Shaping a nanobody against a polyketide synthase carrier domain

The starting design is a nanobody modelled against the carrier domain of highly reducing polyketide synthase 40 from Fusarium mangiferae, which it meets with all three CDR loops and some framework. Every structure and binding outcome here is computed, and none is measured.

Target: DAAKIVSAAIVQKLCKALSSSERDIDVSKPLHSYGVDSLVAVELRAWFMKEVGSDVAVFDIMSGQSLEELAELAAKRS

Starting nanobody: QVQLVESGGGLVQAGGSLRLSCAASGFTFPILSTHWYRQAPGKEREWVAAIYSVGGRIHYADSVKGRFTISRDNAKNTVYLQMNSLKPEDTAVYYCNVYEALDEDIIVPYWGQGTQVTVSA

Predicted complex (target, then binder):
């Protein structure tokens, strides 16, 4: 479904931004567990708007949601 | 004036317990989240645990899950990290990190000075 597609895209974006393997990304964990700070969160916000067409605020990205939950939110707002 | 005051660190034998505190004051806007990080000599800083204001979410690093408990006392504006079953590899300076939400797109980090935790074999 749409949320699964968005989740996969987030994983790929994180791997590029953090120079990490996709195997190291657990979609049930929050972004902070991968070193996403407010600067990276701003980058992700821009990425969501441009690549997903979704208006996801920095607050949403940093609210401790799992990647799965964030993907659901982003899909809903696309 | 924003202040984060960490306390509760010390020397403890393996298997022991410590409770760290992070007392926050001087914030004008809502606190989005409070995190604990730790840094051992010669290693990169490692995220340990977080507690969030939205939904009361709590997360732990795999290395501490089941041994550490994060909690918040809203009346004292203080976040705690209860550390049980401590191991020598838990030895580090522990830092409190708070995010203040000025608006939905401006989230500002603050860091405490750190408190030393030393776990002897």
């Amino acid at each position: 479904d749409a949320a699964k597609i968005v989740s996969a895209a987030i994983v790929q974006k994180l791997c590029k931004a953090l120079s990490s393997s996709e195997r190291d990304i657990d979609v049930s964990k929050p972004l902070h567990s991968y070193g996403v700070d407010s600067l990276v969160a701003v980058e992700l916000r821009a990425w969501f708007m441009k690549e997903v067409g979704s208006d996801v605020a920095v607050f949403d990205i940093m609210s401790g949601q799992s990647l799965e939950e964030l993907a659901e939110l982003a899909a809903k707002r696309s | 004036q924003v202040q984060l005051v960490e306390s509760g660190g010390g020397l403890v034998q393996a298997g022991g317990s410590l409770r760290l505190s992070c007392a926050a004051s001087g914030f004008t806007f809502p606190i989005l989240s409070t995190h604990w990080y730790r840094q051992a000599p010669g290693k990169e800083r490692e995220w340990v645990a977080a507690i969030y204001s939205v939904g009361g979410r709590i997360h732990y690093a795999d290395s501490v899950k089941g041994r550490f408990t994060i909690s918040r006392d809203n009346a004292k504006n203080t976040v705690y990290l209860q550390m049980n079953s401590l191991k020598p590899e838990d030895t580090a300076v522990y830092y409190c990190n708070v995010y203040e939400a000025l608006d939905e797109d401006i989230i500002v980090p603050y860091w405490g000075q750190g408190t030393q935790v030393t776990v002897s074999a």

Numbering is sequential along each chain, not by an antibody scheme. The binder's Leu32, Val54, Tyr99, Ala101 and Ile107 cover a hydrophobic patch formed by target Val58, Phe59 and Met62. Binder Tyr52 hydrogen-bonds to target His32, while binder Arg57, Asp62 and Asp105 form salt bridges with target Glu69, Lys29 and Arg45, respectively. Each variant is compared with its parent, the best design so far.

What does E104Q do in CDR3? Prediction: it is neutral, and the parent stays. Like glutamate, glutamine touches target Ala57 and makes backbone hydrogen bonds with Val58 and Phe59, which suggests that the charge is dispensable.

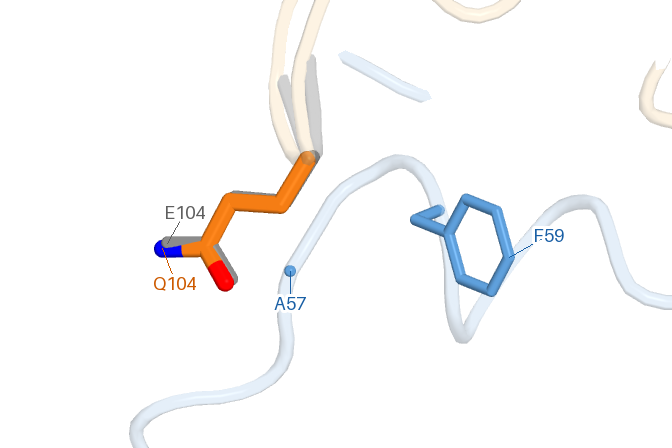
E104Q, with the old side chain gray, the new one orange, and target Ala57 and Phe59 blue. Here and below, any dashes link polar atoms that lie close in one sampled model; the text counts only contacts that most of the models share.

How does Y99F+D105K fare in the same loop? Prediction: affinity is far lower. The variant cannot be placed reliably on the target. Lysine replaces the aspartate paired with target Arg45, so repulsion is a plausible cause, though losing the hydroxyl of binder Tyr99 may contribute.

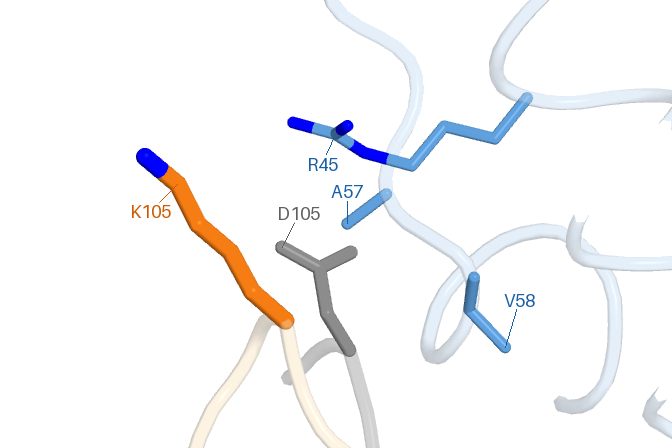
D105K beside target Arg45, Ala57 and Val58.

What about R57V+P109R, in CDR2 and CDR3? Prediction: it comes out far behind, with no dependable binding arrangement. Valine cannot keep the salt bridge to target Glu69, and replacing the proline, which only grazes target Ser38, may reshape CDR3. Either could be responsible.

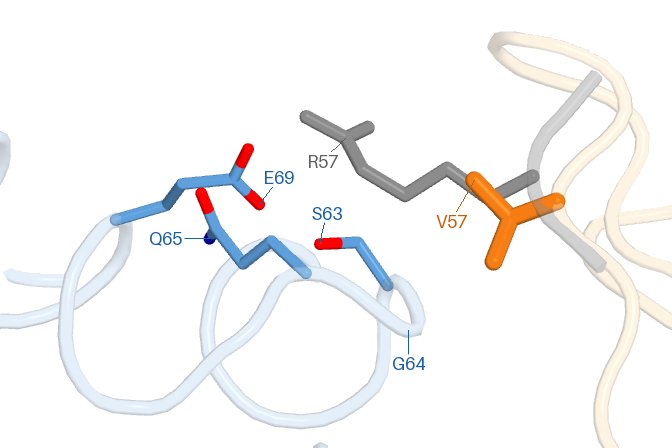
R57V beside target Ser63, Gly64, Gln65 and Glu69.

What follows from L32M+R57L, in CDR1 and CDR2? Prediction: affinity is about the same, and neither substitution is kept. Methionine still meets target Phe59 and Met62 but leaves Ser63. Leucine retains target Gly64 while losing Gln65 and Glu69, so that salt bridge appears dispensable in this combination.

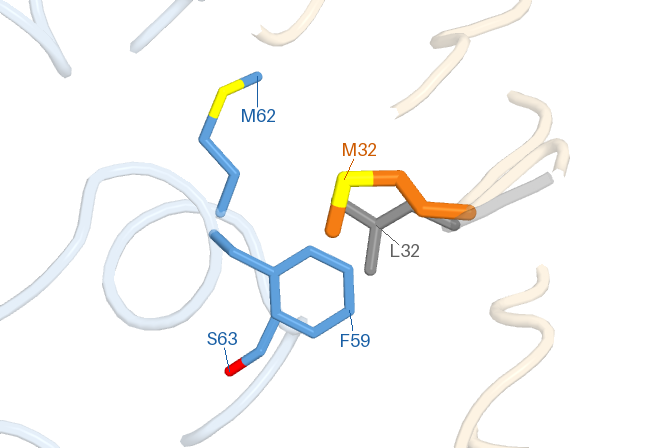
L32M beside target Phe59, Met62 and Ser63.

How do the ring changes in Y52F+Y99H play out? Prediction: the effect is strongly negative, and the binder's placement becomes uncertain. Phenylalanine lacks the hydroxyl with which binder Tyr52 can bond to target His32, and histidine offers target Met62 a smaller, more polar ring. Their effects cannot be separated.

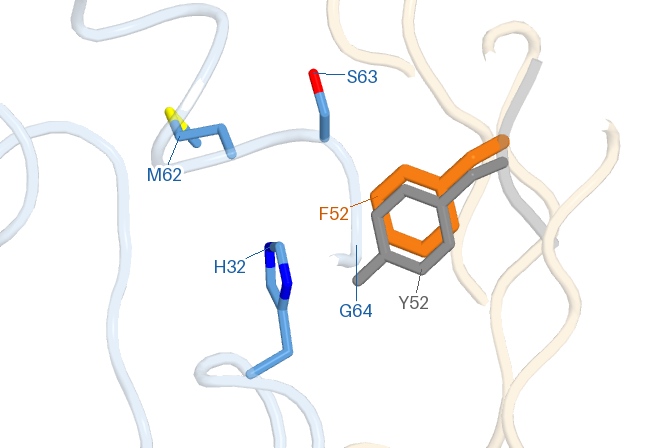
Y52F beside target His32, Met62, Ser63 and Gly64.

And Y52W+I107L, in CDR2 and CDR3? Prediction: affinity is lower. Tryptophan trades the hydrogen bond to target His32 for bonds to the backbone of Met62 and Ser63, while leucine keeps isoleucine's hydrophobic partners. Binder Leu32 loses target Ser63 and binder Val54 loses target Phe59, perhaps because the larger ring displaces its neighbours.

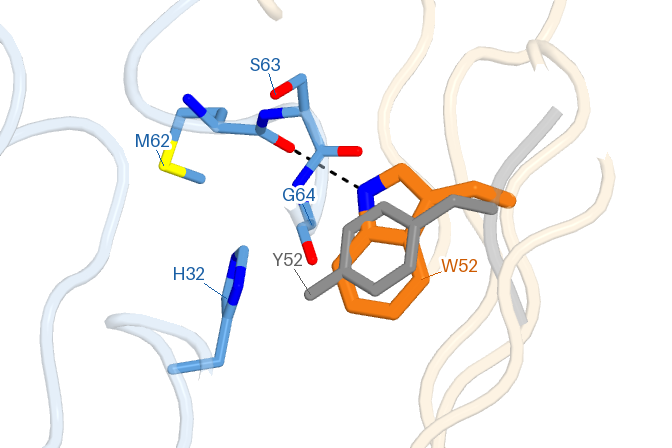
Y52W beside target His32, Met62, Ser63 and Gly64.

What happens when Y99E puts an acid into CDR3? Prediction: it is beneficial, and this variant becomes the parent. Tyrosine lay against target Met62, whereas glutamate touches target His32 and hydrogen-bonds to it. A carboxylate is a good acceptor for a histidine NH, which may explain the gain. Binder Trp47 also picks up target Pro30, and binder Val54 target Ser63, although binder Asp62 now sits near the like-charged target Asp26.

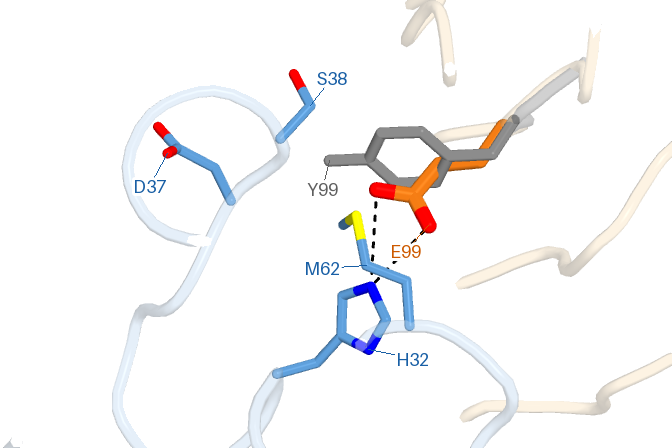
Y99E beside target His32, Asp37, Ser38 and Met62.

Where does Y52G+E104P leave this parent? Prediction: the complex is greatly destabilized, and no reliable arrangement emerges. Glycine removes the ring lying against target His32, Ser63 and Gly64. Proline lacks an amide hydrogen and could disrupt the backbone pairing with target Val58 and Phe59.

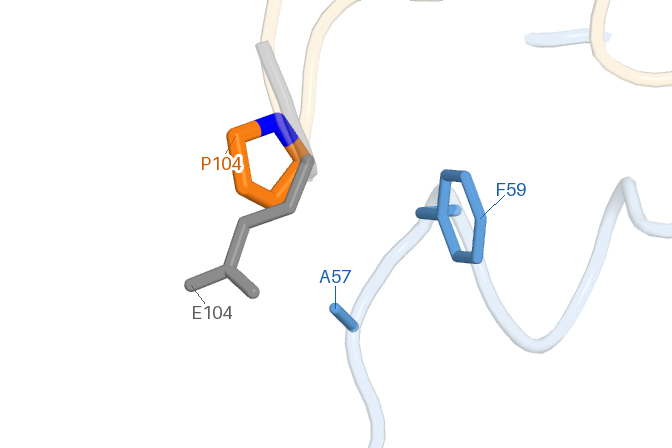
E104P beside target Ala57 and Phe59.

What of H35Y+Y52K, in CDR1 and CDR2? Prediction: it is strongly deleterious. Both original residues touch target His32, so crowding by the new tyrosine or loss of the old one could disturb that site. The model is too uncertain to show the new contacts.

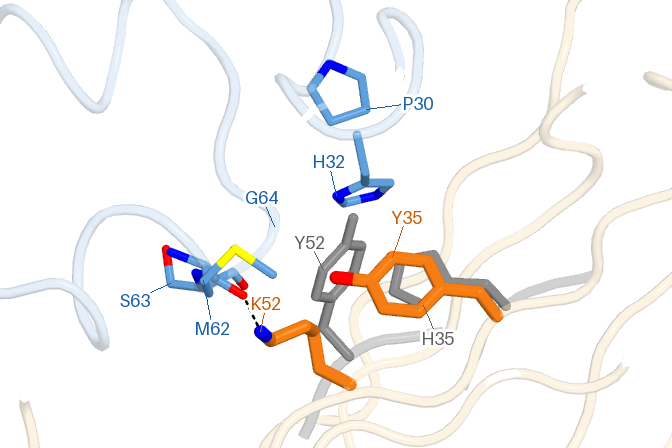
H35Y+Y52K beside target Pro30, His32, Met62, Ser63 and Gly64.

What does shortening a CDR3 side chain with D105S do? Prediction: affinity is essentially unchanged, and the parent stays. Serine gives up target Val58 and the salt bridge to Arg45, but hydrogen-bonds to that arginine. A neutral polar partner seems sufficient here.

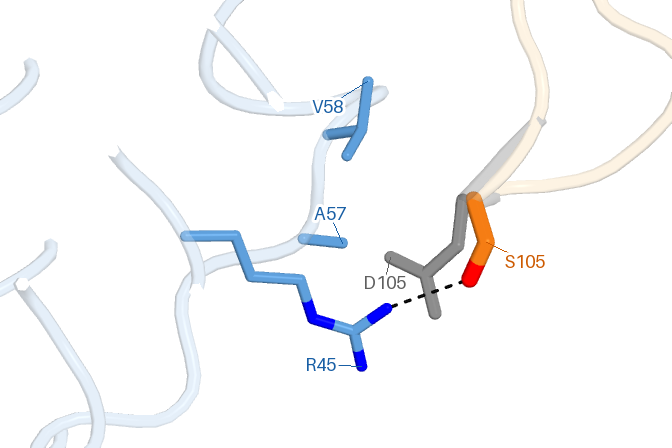
D105S beside target Arg45, Ala57 and Val58.

How does G55E+D105E, in CDR2 and CDR3, compare? Prediction: it comes out ahead, and both substitutions join Y99E in the parent. Binder Glu105 keeps the salt bridge to target Arg45 but releases Val58, and binder position 55 has no lasting contact before or after. Binder Arg57 exchanges its salt bridge with target Glu69 for a hydrogen bond to the Ser63 backbone. These contacts do not reveal which substitution helps.

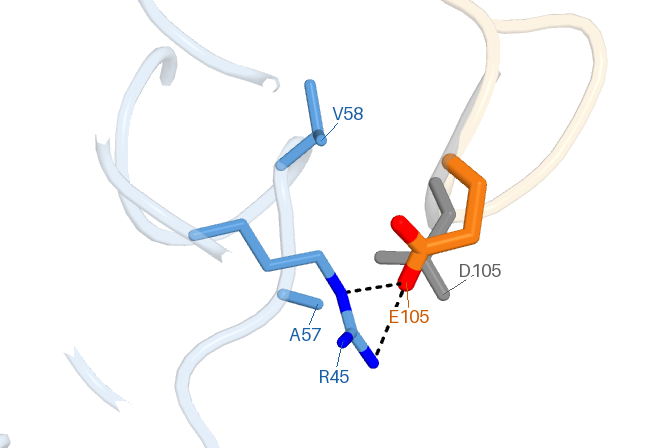
D105E beside target Arg45, Ala57 and Val58.

What comes of Y52R+H59W, both in CDR2? Prediction: affinity is much lower, and the binder has no well-defined placement. Arginine replaces the aromatic partner of target His32, while tryptophan may be too bulky where histidine met target Pro30 and bonded to the Gly64 backbone.

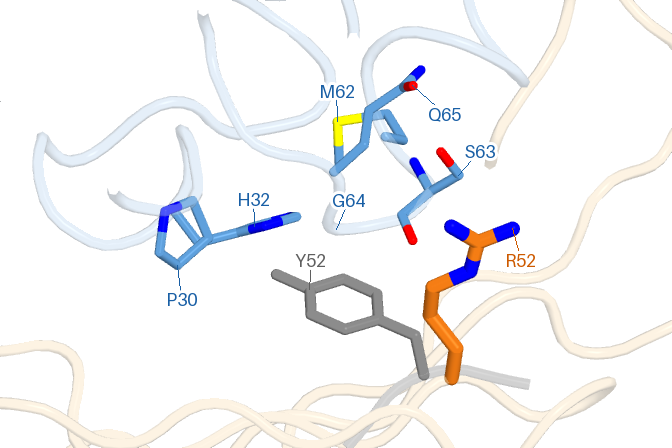
Y52R beside target Pro30, His32 and Met62 through Gln65.

What does R57I do alone? Prediction: the effect is negative. Isoleucine still touches target Gly64 but loses Gln65 and the hydrogen bond to the Ser63 backbone. Binder Val54 also leaves target Phe59 and Ser63, suggesting that CDR2 sits less snugly.

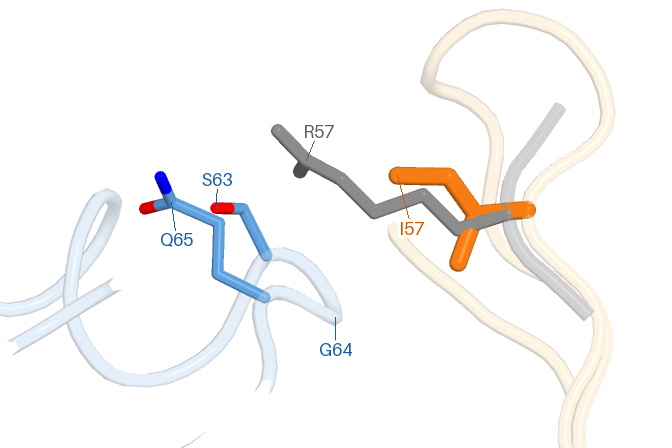
R57I beside target Ser63, Gly64 and Gln65.

And an aromatic residue there, R57Y? Prediction: it falls far behind the parent. Tyrosine keeps target Gly64 and Gln65 and hydrogen-bonds to Glu69, but the Ser63 backbone bond disappears, as do the same binder Val54 contacts. The contacts do not explain why it fares worse than isoleucine.

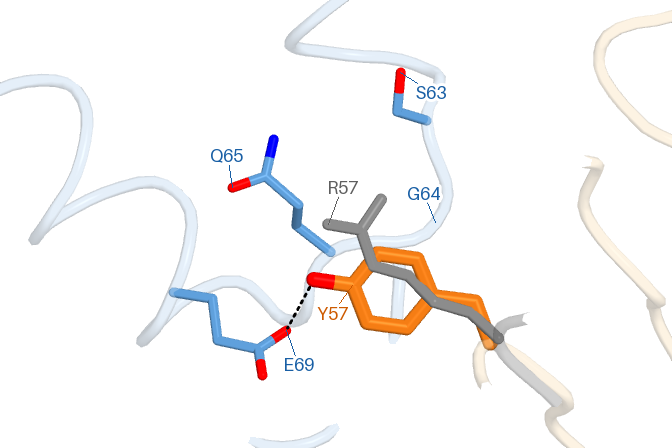
R57Y beside target Ser63, Gly64, Gln65 and Glu69.

How do the methionines of Y52M+I107M fare? Prediction: they strongly destabilize the complex, leaving its geometry unresolved. Flexible chains replace the ring bonded to target His32 and the branched side chain against Phe59 and Met62. Hydrophobicity alone seems inadequate for at least one of these positions.

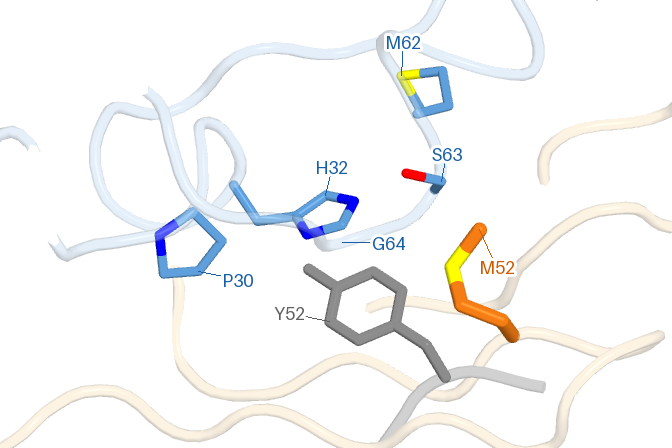
Y52M beside target Pro30, His32, Met62, Ser63 and Gly64.

What if R57L+E105V makes two charged positions nonpolar? Prediction: affinity is far lower. Leucine retains only target Gly64, and valine scarcely reaches Arg45 or Val58. Binder Val54 loses its contacts and binder Glu104 its backbone bond to target Val58, although binder Ile107 gains a backbone bond to target Ser38. R57L was tolerated alongside L32M, which casts suspicion on the valine, but that was in a different parent.

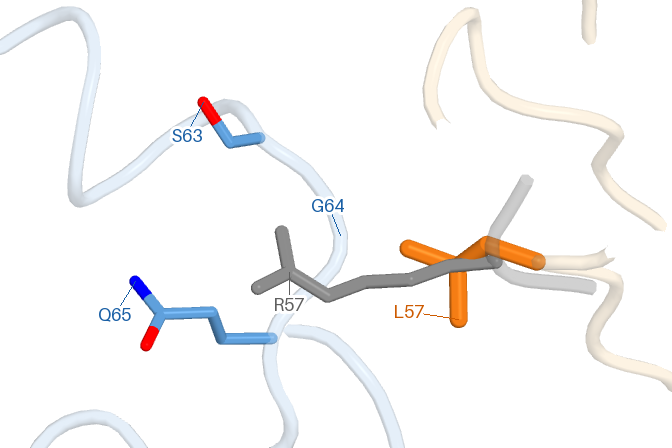
R57L beside target Ser63, Gly64 and Gln65.

How does CDR3 respond to E104R+I106V? Prediction: the effect is neutral, and the parent is retained. Arginine preserves the backbone bonds to target Val58 and Phe59 and adds contact with Ala57. Its new salt bridge to target Asp60 may be offset by nearby target Arg77. Binder position 106 makes no steady contact in either form.

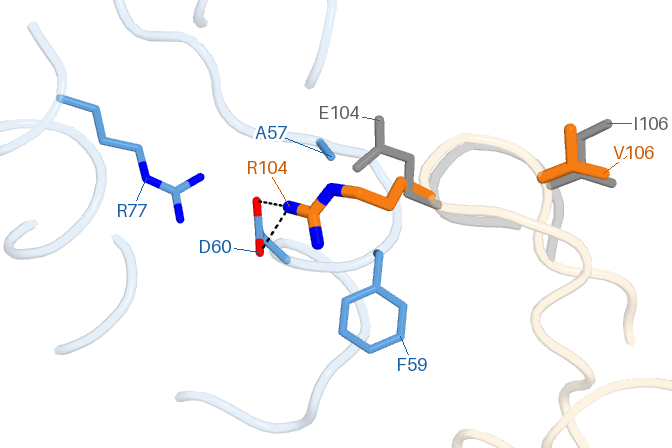
E104R+I106V beside target Ala57, Phe59, Asp60 and Arg77.

What does H59M do in CDR2? Prediction: it is deleterious. Methionine rests against target Lys29 and Pro30 but lacks histidine's hydrogen bond to the Gly64 backbone. Binder Arg57 also leaves target Ser63 and Gly64 and returns to Glu69, so a looser hold on this target loop is a likely cause.

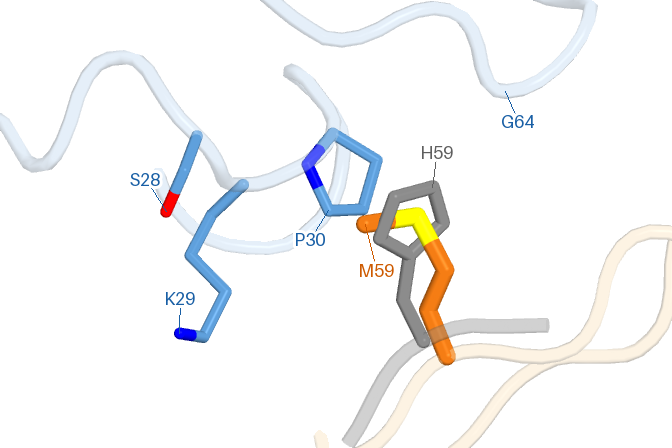
H59M beside target Ser28, Lys29, Pro30 and Gly64.

What about the smaller CDR3 side chains of E99D+I107T? Prediction: the effect is strongly negative. Aspartate only brushes target His32 and Met62, apparently too short to keep glutamate's hydrogen bond. Threonine loses target Phe59 and merely skims Ser38, Val58 and Met62. Both losses could contribute.

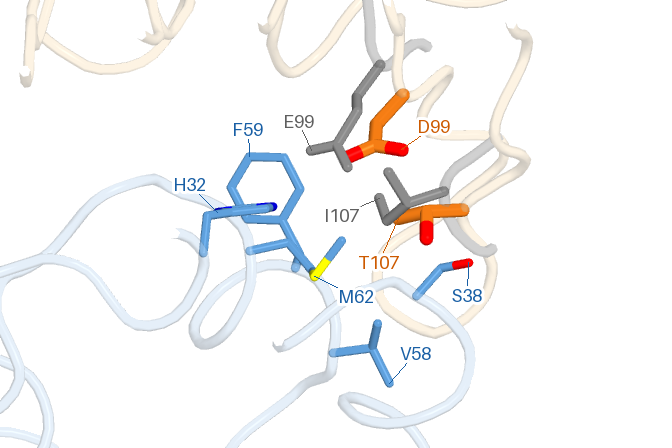
E99D+I107T beside target His32, Ser38, Val58, Phe59 and Met62.

The best design overall carries G55E+Y99E+D105E. It comes out far ahead of the start in the prediction, and its interface is modelled with moderate confidence.

Final nanobody: QVQLVESGGGLVQAGGSLRLSCAASGFTFPILSTHWYRQAPGKEREWVAAIYSVEGRIHYADSVKGRFTISRDNAKNTVYLQMNSLKPEDTAVYYCNVEEALDEEIIVPYWGQGTQVTVSA

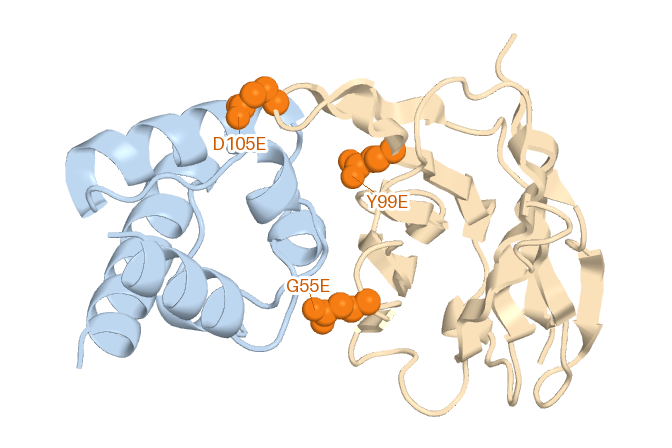
The final complex, with the target pale blue, the binder pale orange and the side chains of G55E+Y99E+D105E as orange spheres.

The predictions favor a binder that surrounds target His32 with hydrogen-bonding partners. Glutamate at binder position 99 is the only substitution predicted to help in isolation. Binder Tyr52 looks worth keeping, since every variant replacing it falls behind, though each also carries a second substitution. Binder Arg57 and His59 suit the backbone of target Ser63 and Gly64, and each single replacement tried at these positions lowers predicted affinity.

They also favor hydrophobic cover over target Phe59 and Met62, supplied by binder Leu32, Val54, Ala101 and Ile107, and an acidic or small polar residue at binder position 105 facing target Arg45. Binder position 104 accepts negative, neutral or positive side chains while its backbone pairing survives. The changes to avoid, judged from paired substitutions, are proline at 104, lysine or valine at 105, and shortening binder residues 99 and 107 until they hardly reach the target.